The starting design is a 68-residue minibinder against a HicB family antitoxin from a type II toxin-antitoxin system of Vampirovibrio sp.

Target: MSNSNEKNLEYYLALPWSFSIEKKNDAGEYYFARVNELKCFTHGQTADEAMKNIMEALQLHIEASIEDGTPIQEPPKPEEFKGQIAYRTKPEKHYQIAKEANRRNISINKLIDQAVDSVISA

Starting binder: SKSLIEIIREALRKQGDEGKEIIKKVEPDATVSFKKGRLRIREGNVLLIPRLNDDDSVFVAYIELPEN

The two are predicted to dock like this:
């Protein structure tokens, strides 16, 4: 039976899921993995194994949710972001940011954006 | 001679603090079923789906579905 009007396994697997892998040593060396948008976890003895396992766990999670009729929280899509961020900080840091932006002859927004670029692009 | 659930609980204990929290959510008498070629261990909204690796280690997918 065609499900062209319904979200199916193929639809959910194509979404931009975010994964985290964390090396742990609290029970010998292993790697813990999760799908960041779901309560979906697994592990592996190597980073490669943990990544393979979390991809498998994601598919199993989606299949179980569809079978049970429970909702699947979708990851955010890039087009949903308009570029506005509210940033609050202490008055002392705000002063330092404004002073540095003035020294460089740029806006505060541009200074913050440049600093963030070094973190997210590095 | 160990039951499948006990084997899985033992593997989870070897995963440190994350495994210990999972063990608290799944009792030894949890419901076991077989679907799509996989064993499934279910306690309420928590689902564990094991796989025995070639090296006898145990993969376990932990899945927690919404309670609604």
């Amino acid at each position: 039976m065609s499900n062209s009007n319904e979200k199916n396994l193929e639809y959910y697997l194509a979404l931009p899921w975010s994964f985290s892998i964390e090396k742990k040593n609290d029970a010998g060396e292993y790697y813990f993995a999760r799908v960041n948008e779901l309560k979906c976890f697994t592990h592996g003895q190597t980073a490669d194994e943990a990544m393979k396992n979390i991809m498998e766990a994601l598919q199993l999670h989606i299949e179980a949710s569809i079978e049970d009729g429970t909702p699947i929280q979708e990851p955010p899509k890039p087009e949903e972001f308009k570029g506005q961020i509210a940033y609050r900080t202490k008055p002392e840091k705000h002063y330092q940011i404004a002073k540095e932006a003035n020294r460089r002859n740029i806006s505060i927004n541009k200074l913050i954006d440049q600093a963030v670029d070094s973190v997210i692009s590095a | 001679s160990k039951s499948l659930i006990e084997i899985i609980r033992e593997a989870l204990r070897k995963q440190g603090d994350e495994g210990k929290e999972i063990i608290k959510k799944v009792e030894p008498d949890a419901t076991v079923s077989f679907k799509k070629g996989r064993l499934r261990i279910r306690e309420g909204n928590v689902l564990l789906i094991p796989r025995l690796n070639d090296d006898d280690s145990v993969f376990v997918a932990y899945i927690e579905l919404p309670e609604n």

The binder's fourth strand pairs with the target's backbone from Lys39 to Thr42 and lays side chains against the helix bearing Ala57, Leu60 and His61. Basic binder residues meet the target's Glu56, Glu67 and Asp68, while the binder's first two helices reach toward Tyr30, Phe32 and His43. Every structure and binding outcome here is a prediction from a modeled interface, not a measurement.

## Round 1: Tyr62

The binder's Tyr62 packs against the target's Phe41, and their backbones hydrogen-bond. Would mutating tyrosine 62 to methionine improve on the baseline, the best design so far? No, it is a predicted setback. Methionine still touches Phe41 but loses the backbone bond, so the ring may help hold the strands together.

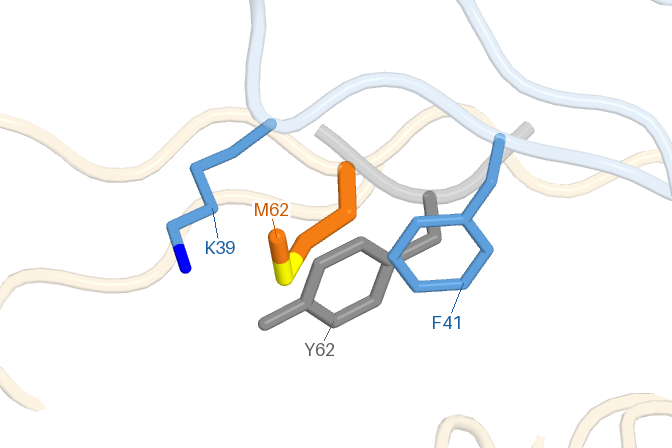
Tyrosine 62 to methionine near Lys39 and Phe41, with the old side chain gray, the new one orange and target residues blue. Here and below, any dashes link polar atoms that lie close in one sampled model; the description keeps to bonds found in a majority of the models.

## Round 2: Ile63

Ile63 rests on the target's Leu60 and His61. Does isoleucine 63 to valine undermine the baseline? Yes, the prediction is that it does. Valine keeps only His61, apparently being too short to reach Leu60.

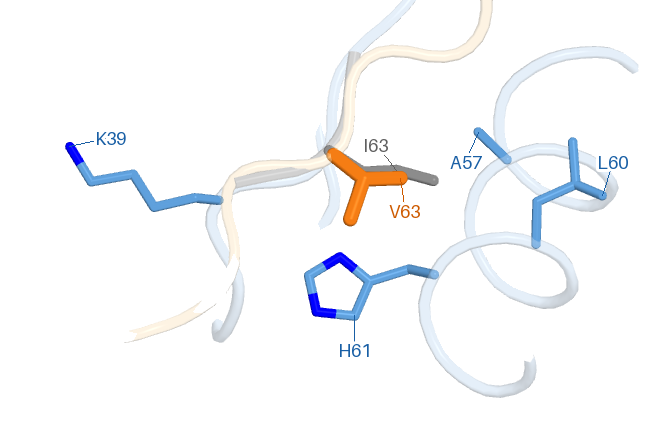
Isoleucine 63 to valine near the target's Ala57, Leu60 and His61.

## Round 3: Asn53

The binder's Asn53 grazes the target's Glu49. Is the asparagine 53 to phenylalanine variant expected to bind worse? Yes, worse. The ring finds no steady partner, and the binder's Glu18 now lies near the target's Asp26, where like charges may repel.

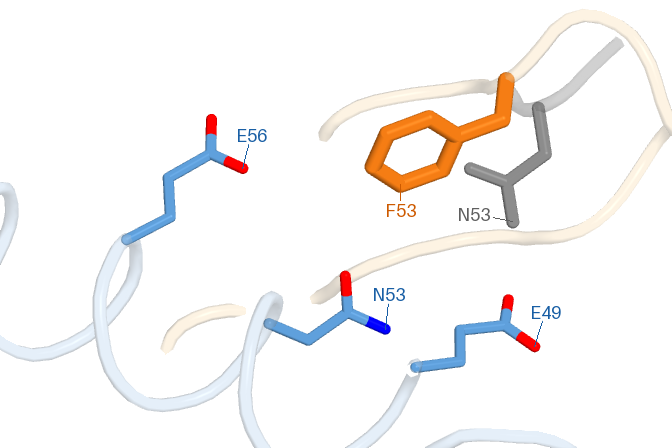
Asparagine 53 to phenylalanine near the target's Glu49, Asn53 and Glu56.

## Round 4: Leu47

Leu47 only brushes the target's Ala64. Is the leucine 47 to glutamine variant predicted to bind less or more avidly? Far less avidly. No reliable pose emerges, and so light a contact hardly explains the size of the loss.

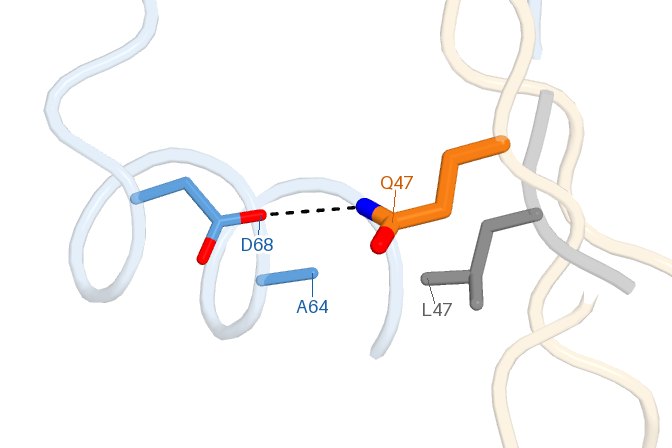
Leucine 47 to glutamine near the target's Ala64 and Asp68.

## Round 5: Arg42

Arg42 forms a salt bridge with the target's Asp68. Does arginine 42 to valine hurt binding? Yes, predicted binding suffers. The variant's placement is uncertain, but valine cannot pair with a carboxylate, which plausibly accounts for the loss.

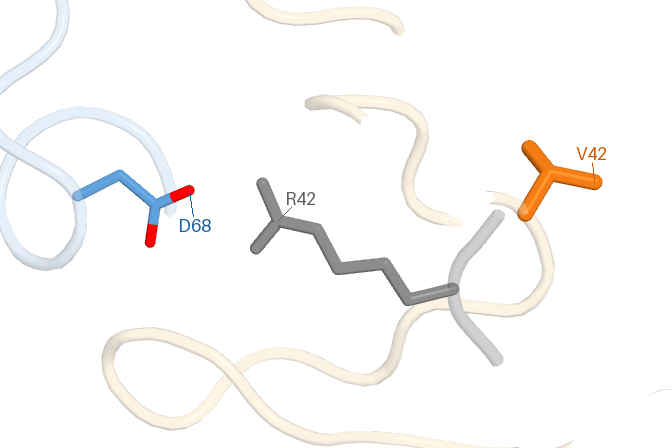
Arginine 42 to valine beside the target's Asp68, overlaid on the earlier pose.

## Round 6: Val58

Val58 makes glancing contact with the target's His43. With valine 58 mutated to histidine, would the complex be more or less stable? Less stable, as modeled. A hydrogen bond involving backbone forms with His43, while the binder's Arg51 loses its bond to the target's Asn53. That exchange does not clearly explain the result.

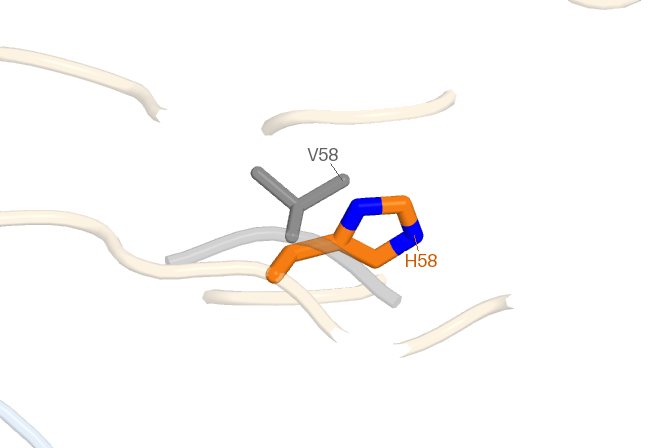
Valine 58 to histidine, with no target residue close enough to draw.

## Round 7: Gln15

Gln15 packs on the target's His43 and hydrogen-bonds to it, with a further backbone bond to Tyr30. Would swapping the baseline for the glutamine 15 to leucine variant be an improvement? Yes, a predicted improvement, and it becomes the baseline. Leucine packs against Phe41, Thr42 and His43, suggesting that this partly aromatic surface prefers nonpolar contact. The binder's Asp17 also escapes the like charge of the target's Asp26, though Glu18 lets go of the target's Phe32.

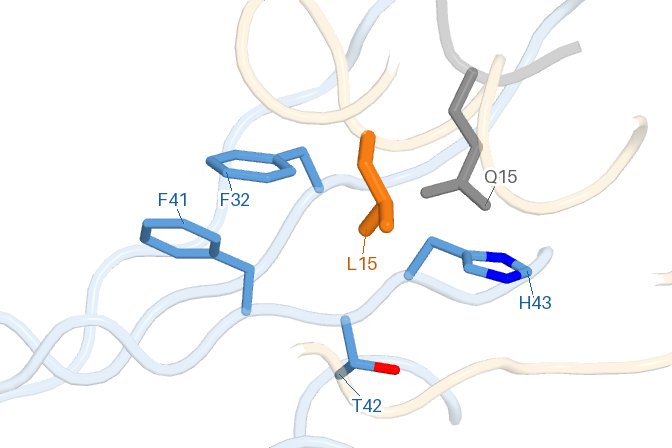
Glutamine 15 to leucine near the target's Phe32, Phe41, Thr42 and His43, with the old binder overlaid on the new pose.

## Round 8: Lys36

Lys36, in a loop, pairs with the target's Glu67. Does lysine 36 to glutamine undermine the baseline? No, it is predicted to keep pace, and the baseline stays. Glutamine merely skims Glu63. The lost salt bridge may be dispensable because other basic residues serve Glu67.

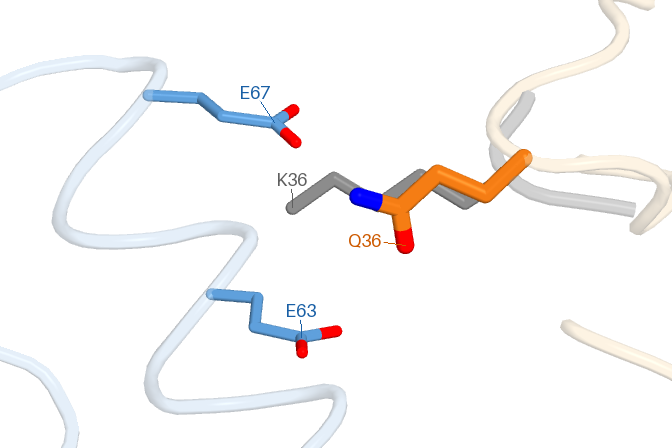
Lysine 36 to glutamine near the target's Glu63 and Glu67.

## Round 9: Arg40

Arg40 also forms a salt bridge with the target's Glu67. Is the arginine 40 to tyrosine variant expected to bind worse? No, better, so the baseline now carries Leu15 and Tyr40. Tyrosine only grazes the target's Leu60, but the binder's Phe59 gains packing there. Meanwhile, Lys14 loses contact with the target's Tyr30 and His43, and Leu15 with Phe41. Better cover of nonpolar Leu60 may be the benefit, though the contacts are mixed.

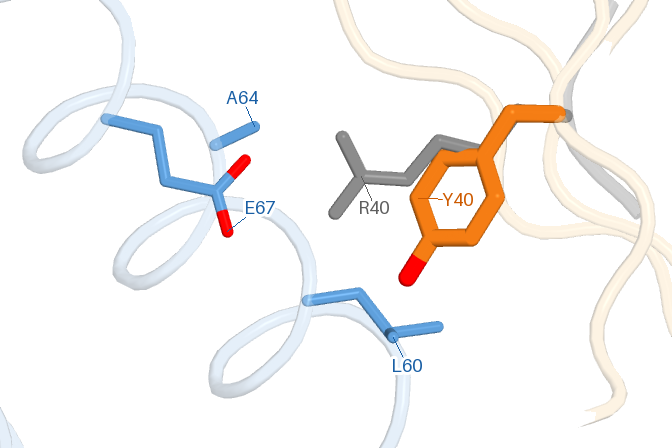
Arginine 40 to tyrosine near the target's Leu60, Ala64 and Glu67.

## Round 10: Ile63

Ile63 still sits against the target's Leu60 and His61. Should the isoleucine 63 to alanine variant bind less or more avidly? Far less avidly, by prediction, and without a dependable pose. A lone methyl group probably leaves empty much of the space that valine already underfills.

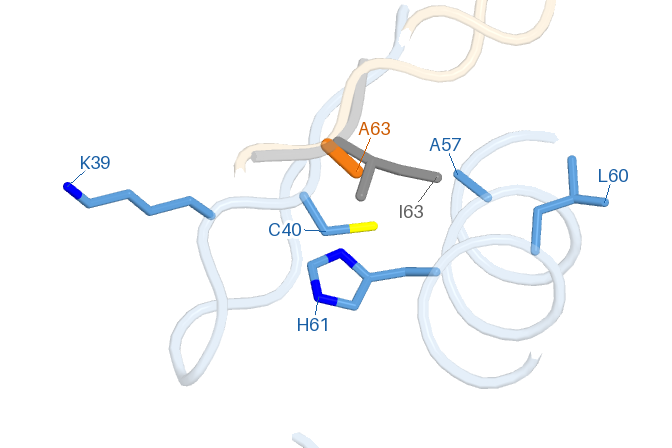
Isoleucine 63 to alanine near the target's Cys40, Leu60 and His61.

## Round 11: Glu64

Glu64 packs against the target's Lys39, and their backbones hydrogen-bond. Does glutamate 64 to arginine hurt predicted binding? No, it is essentially neutral, and is not carried forward. Both contacts survive the charge reversal, suggesting that the backbone and the side chain's hydrocarbon stem matter more than its tip.

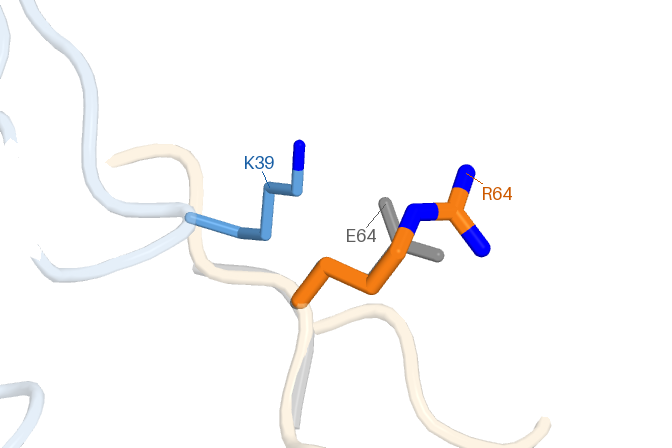
Glutamate 64 to arginine beside the target's Lys39.

## Round 12: Ala61

Ala61 packs on the target's Ala57. With alanine 61 mutated to methionine, would the modeled complex be more or less stable? Much less stable. Methionine touches Glu56, Ala57 and Leu60, and the binder's strand gains polar contacts with His43 and Lys39. However, the binder's Phe59 loses Glu56 and Leu60, and Leu65 loses Asp68. The larger side chain likely crowds a tight site and displaces its neighbors.

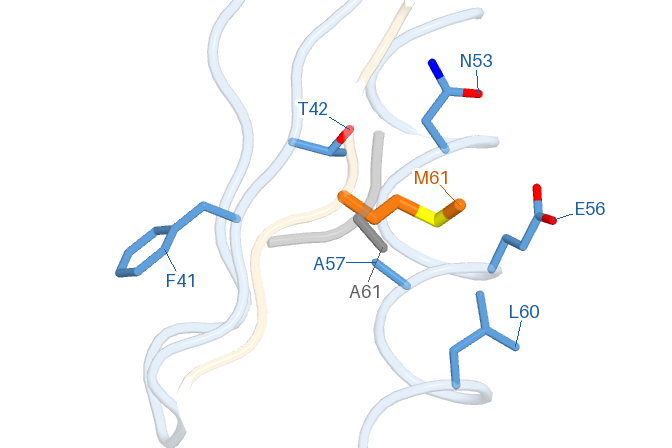
Alanine 61 to methionine near the target's Glu56, Ala57 and Leu60.

## Round 13: Ile63

The baseline's Ile63 covers the target's Leu60 and His61. Would isoleucine 63 to asparagine improve on it? No, it is a large predicted setback. Asparagine packs on and hydrogen-bonds to His61 but abandons Leu60. The binder's Phe59 also leaves Leu60, and Leu65 slips off Ser65 and Asp68. Taken with valine and alanine, this suggests that the site needs nonpolar bulk.

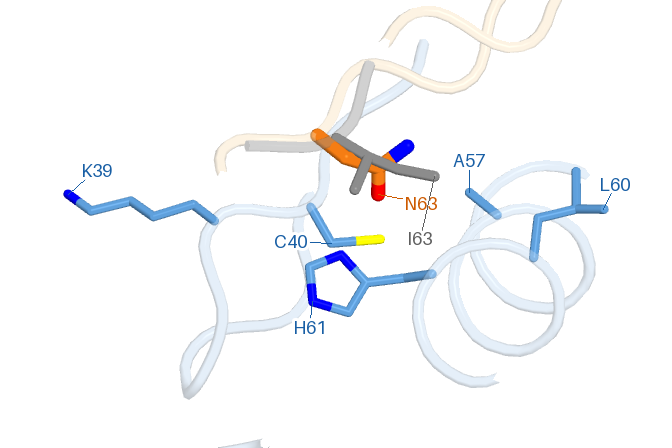
Isoleucine 63 to asparagine near the target's Ala57, Leu60 and His61.

## Round 14: Arg51

Arg51 forms a salt bridge with the target's Glu56. Does arginine 51 to leucine undermine the baseline? No, it is predicted to build on it, and Leu51 joins Leu15 and Tyr40. Leucine packs against the target's Asn53 and Glu56. The binder's Leu15 gains Phe41 and His43, and Glu18 gains Phe41, while Phe59 leaves Glu56 and Leu60. Close packing may outweigh the salt bridge, especially as Arg38 can still pair with Glu56.

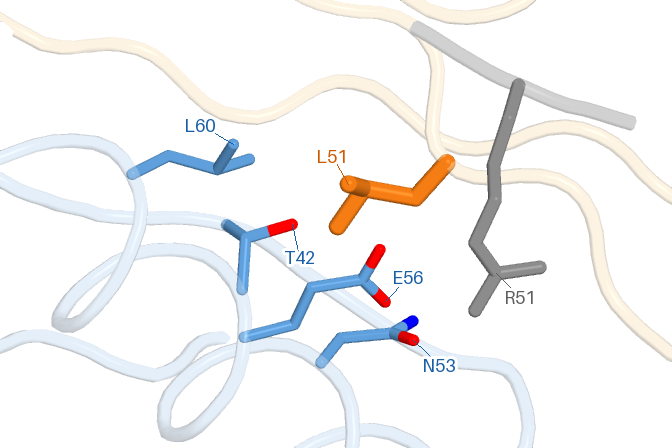
Arginine 51 to leucine near the target's Asn53, Glu56 and Leu60.

## Round 15: Leu15

Leu15 now nestles against the target's Phe32, Phe41 and His43, with a backbone hydrogen bond to Tyr30. Is the leucine 15 to tyrosine variant expected to bind worse? Yes, far worse. Tyrosine keeps that bond and packs on Tyr30 and His43, but loses both phenylalanines, and the binder's Glu18 leaves Phe41. The long, rigid side chain probably cannot fit where leucine does.

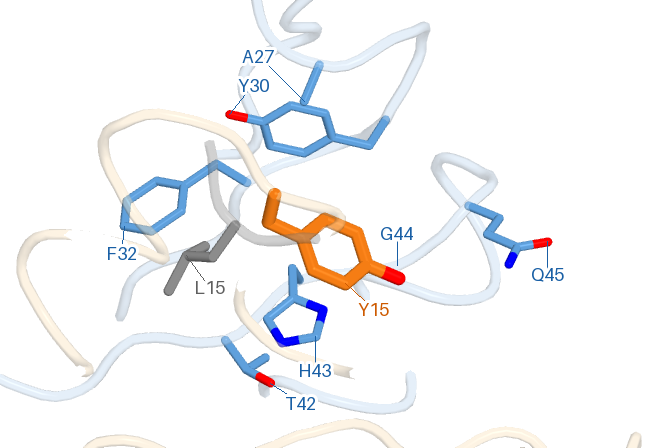
Leucine 15 to tyrosine near the target's Tyr30, Phe32 and His43.

## Round 16: Ala61

Ala61 remains against the target's Ala57. Is the alanine 61 to glutamate variant predicted to bind less or more avidly? Far less avidly, with no trustworthy pose. Like methionine, glutamate is probably too large, and it would also bring negative charge near the target's Glu56.

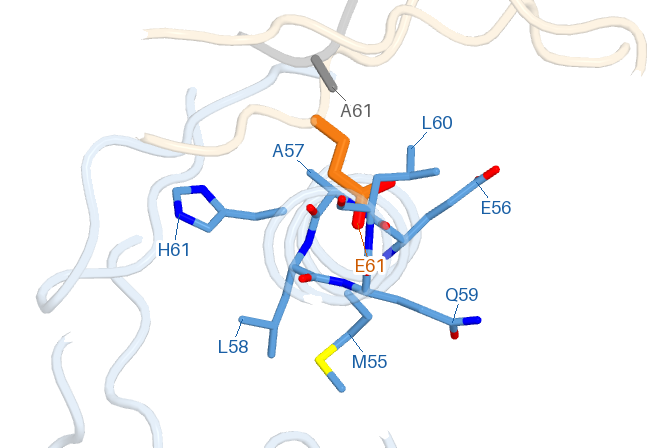
Alanine 61 to glutamate near the target's Glu56, Ala57 and Leu60, overlaid on the earlier pose.

## The resulting design

The best design combines glutamine 15 to leucine, arginine 40 to tyrosine and arginine 51 to leucine. It is predicted to bind far better than the start, with a confidently modeled interface.

Final binder: SKSLIEIIREALRKLGDEGKEIIKKVEPDATVSFKKGRLYIREGNVLLIPLLNDDDSVFVAYIELPEN

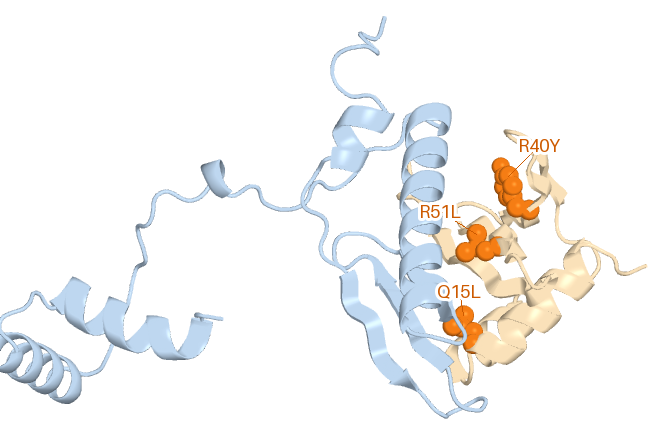
The final complex, with the target pale blue, the binder pale orange and side chains that differ from the start as orange spheres.

The predictions favor a binder whose fourth strand pairs closely with the target's backbone. Along it, they favor a small residue at 61 facing Ala57, tyrosine at 62 against Phe41, and isoleucine's nonpolar bulk at 63 over Leu60 and His61. Around this core, they favor leucine at 15 against Phe32, Phe41 and His43, tyrosine at 40 near Leu60, and leucine at 51 against the target's Asn53 and Glu56.

Charge appears to matter selectively: the binder's Arg42 is worth keeping opposite Asp68, whereas 36 tolerates glutamine and 64 tolerates arginine. The predictions argue against larger residues at 61, smaller or polar ones at 63, tyrosine at 15 and methionine at 62. For less clear reasons, they also favor leaving the binder's Leu47, Asn53 and Val58 in place.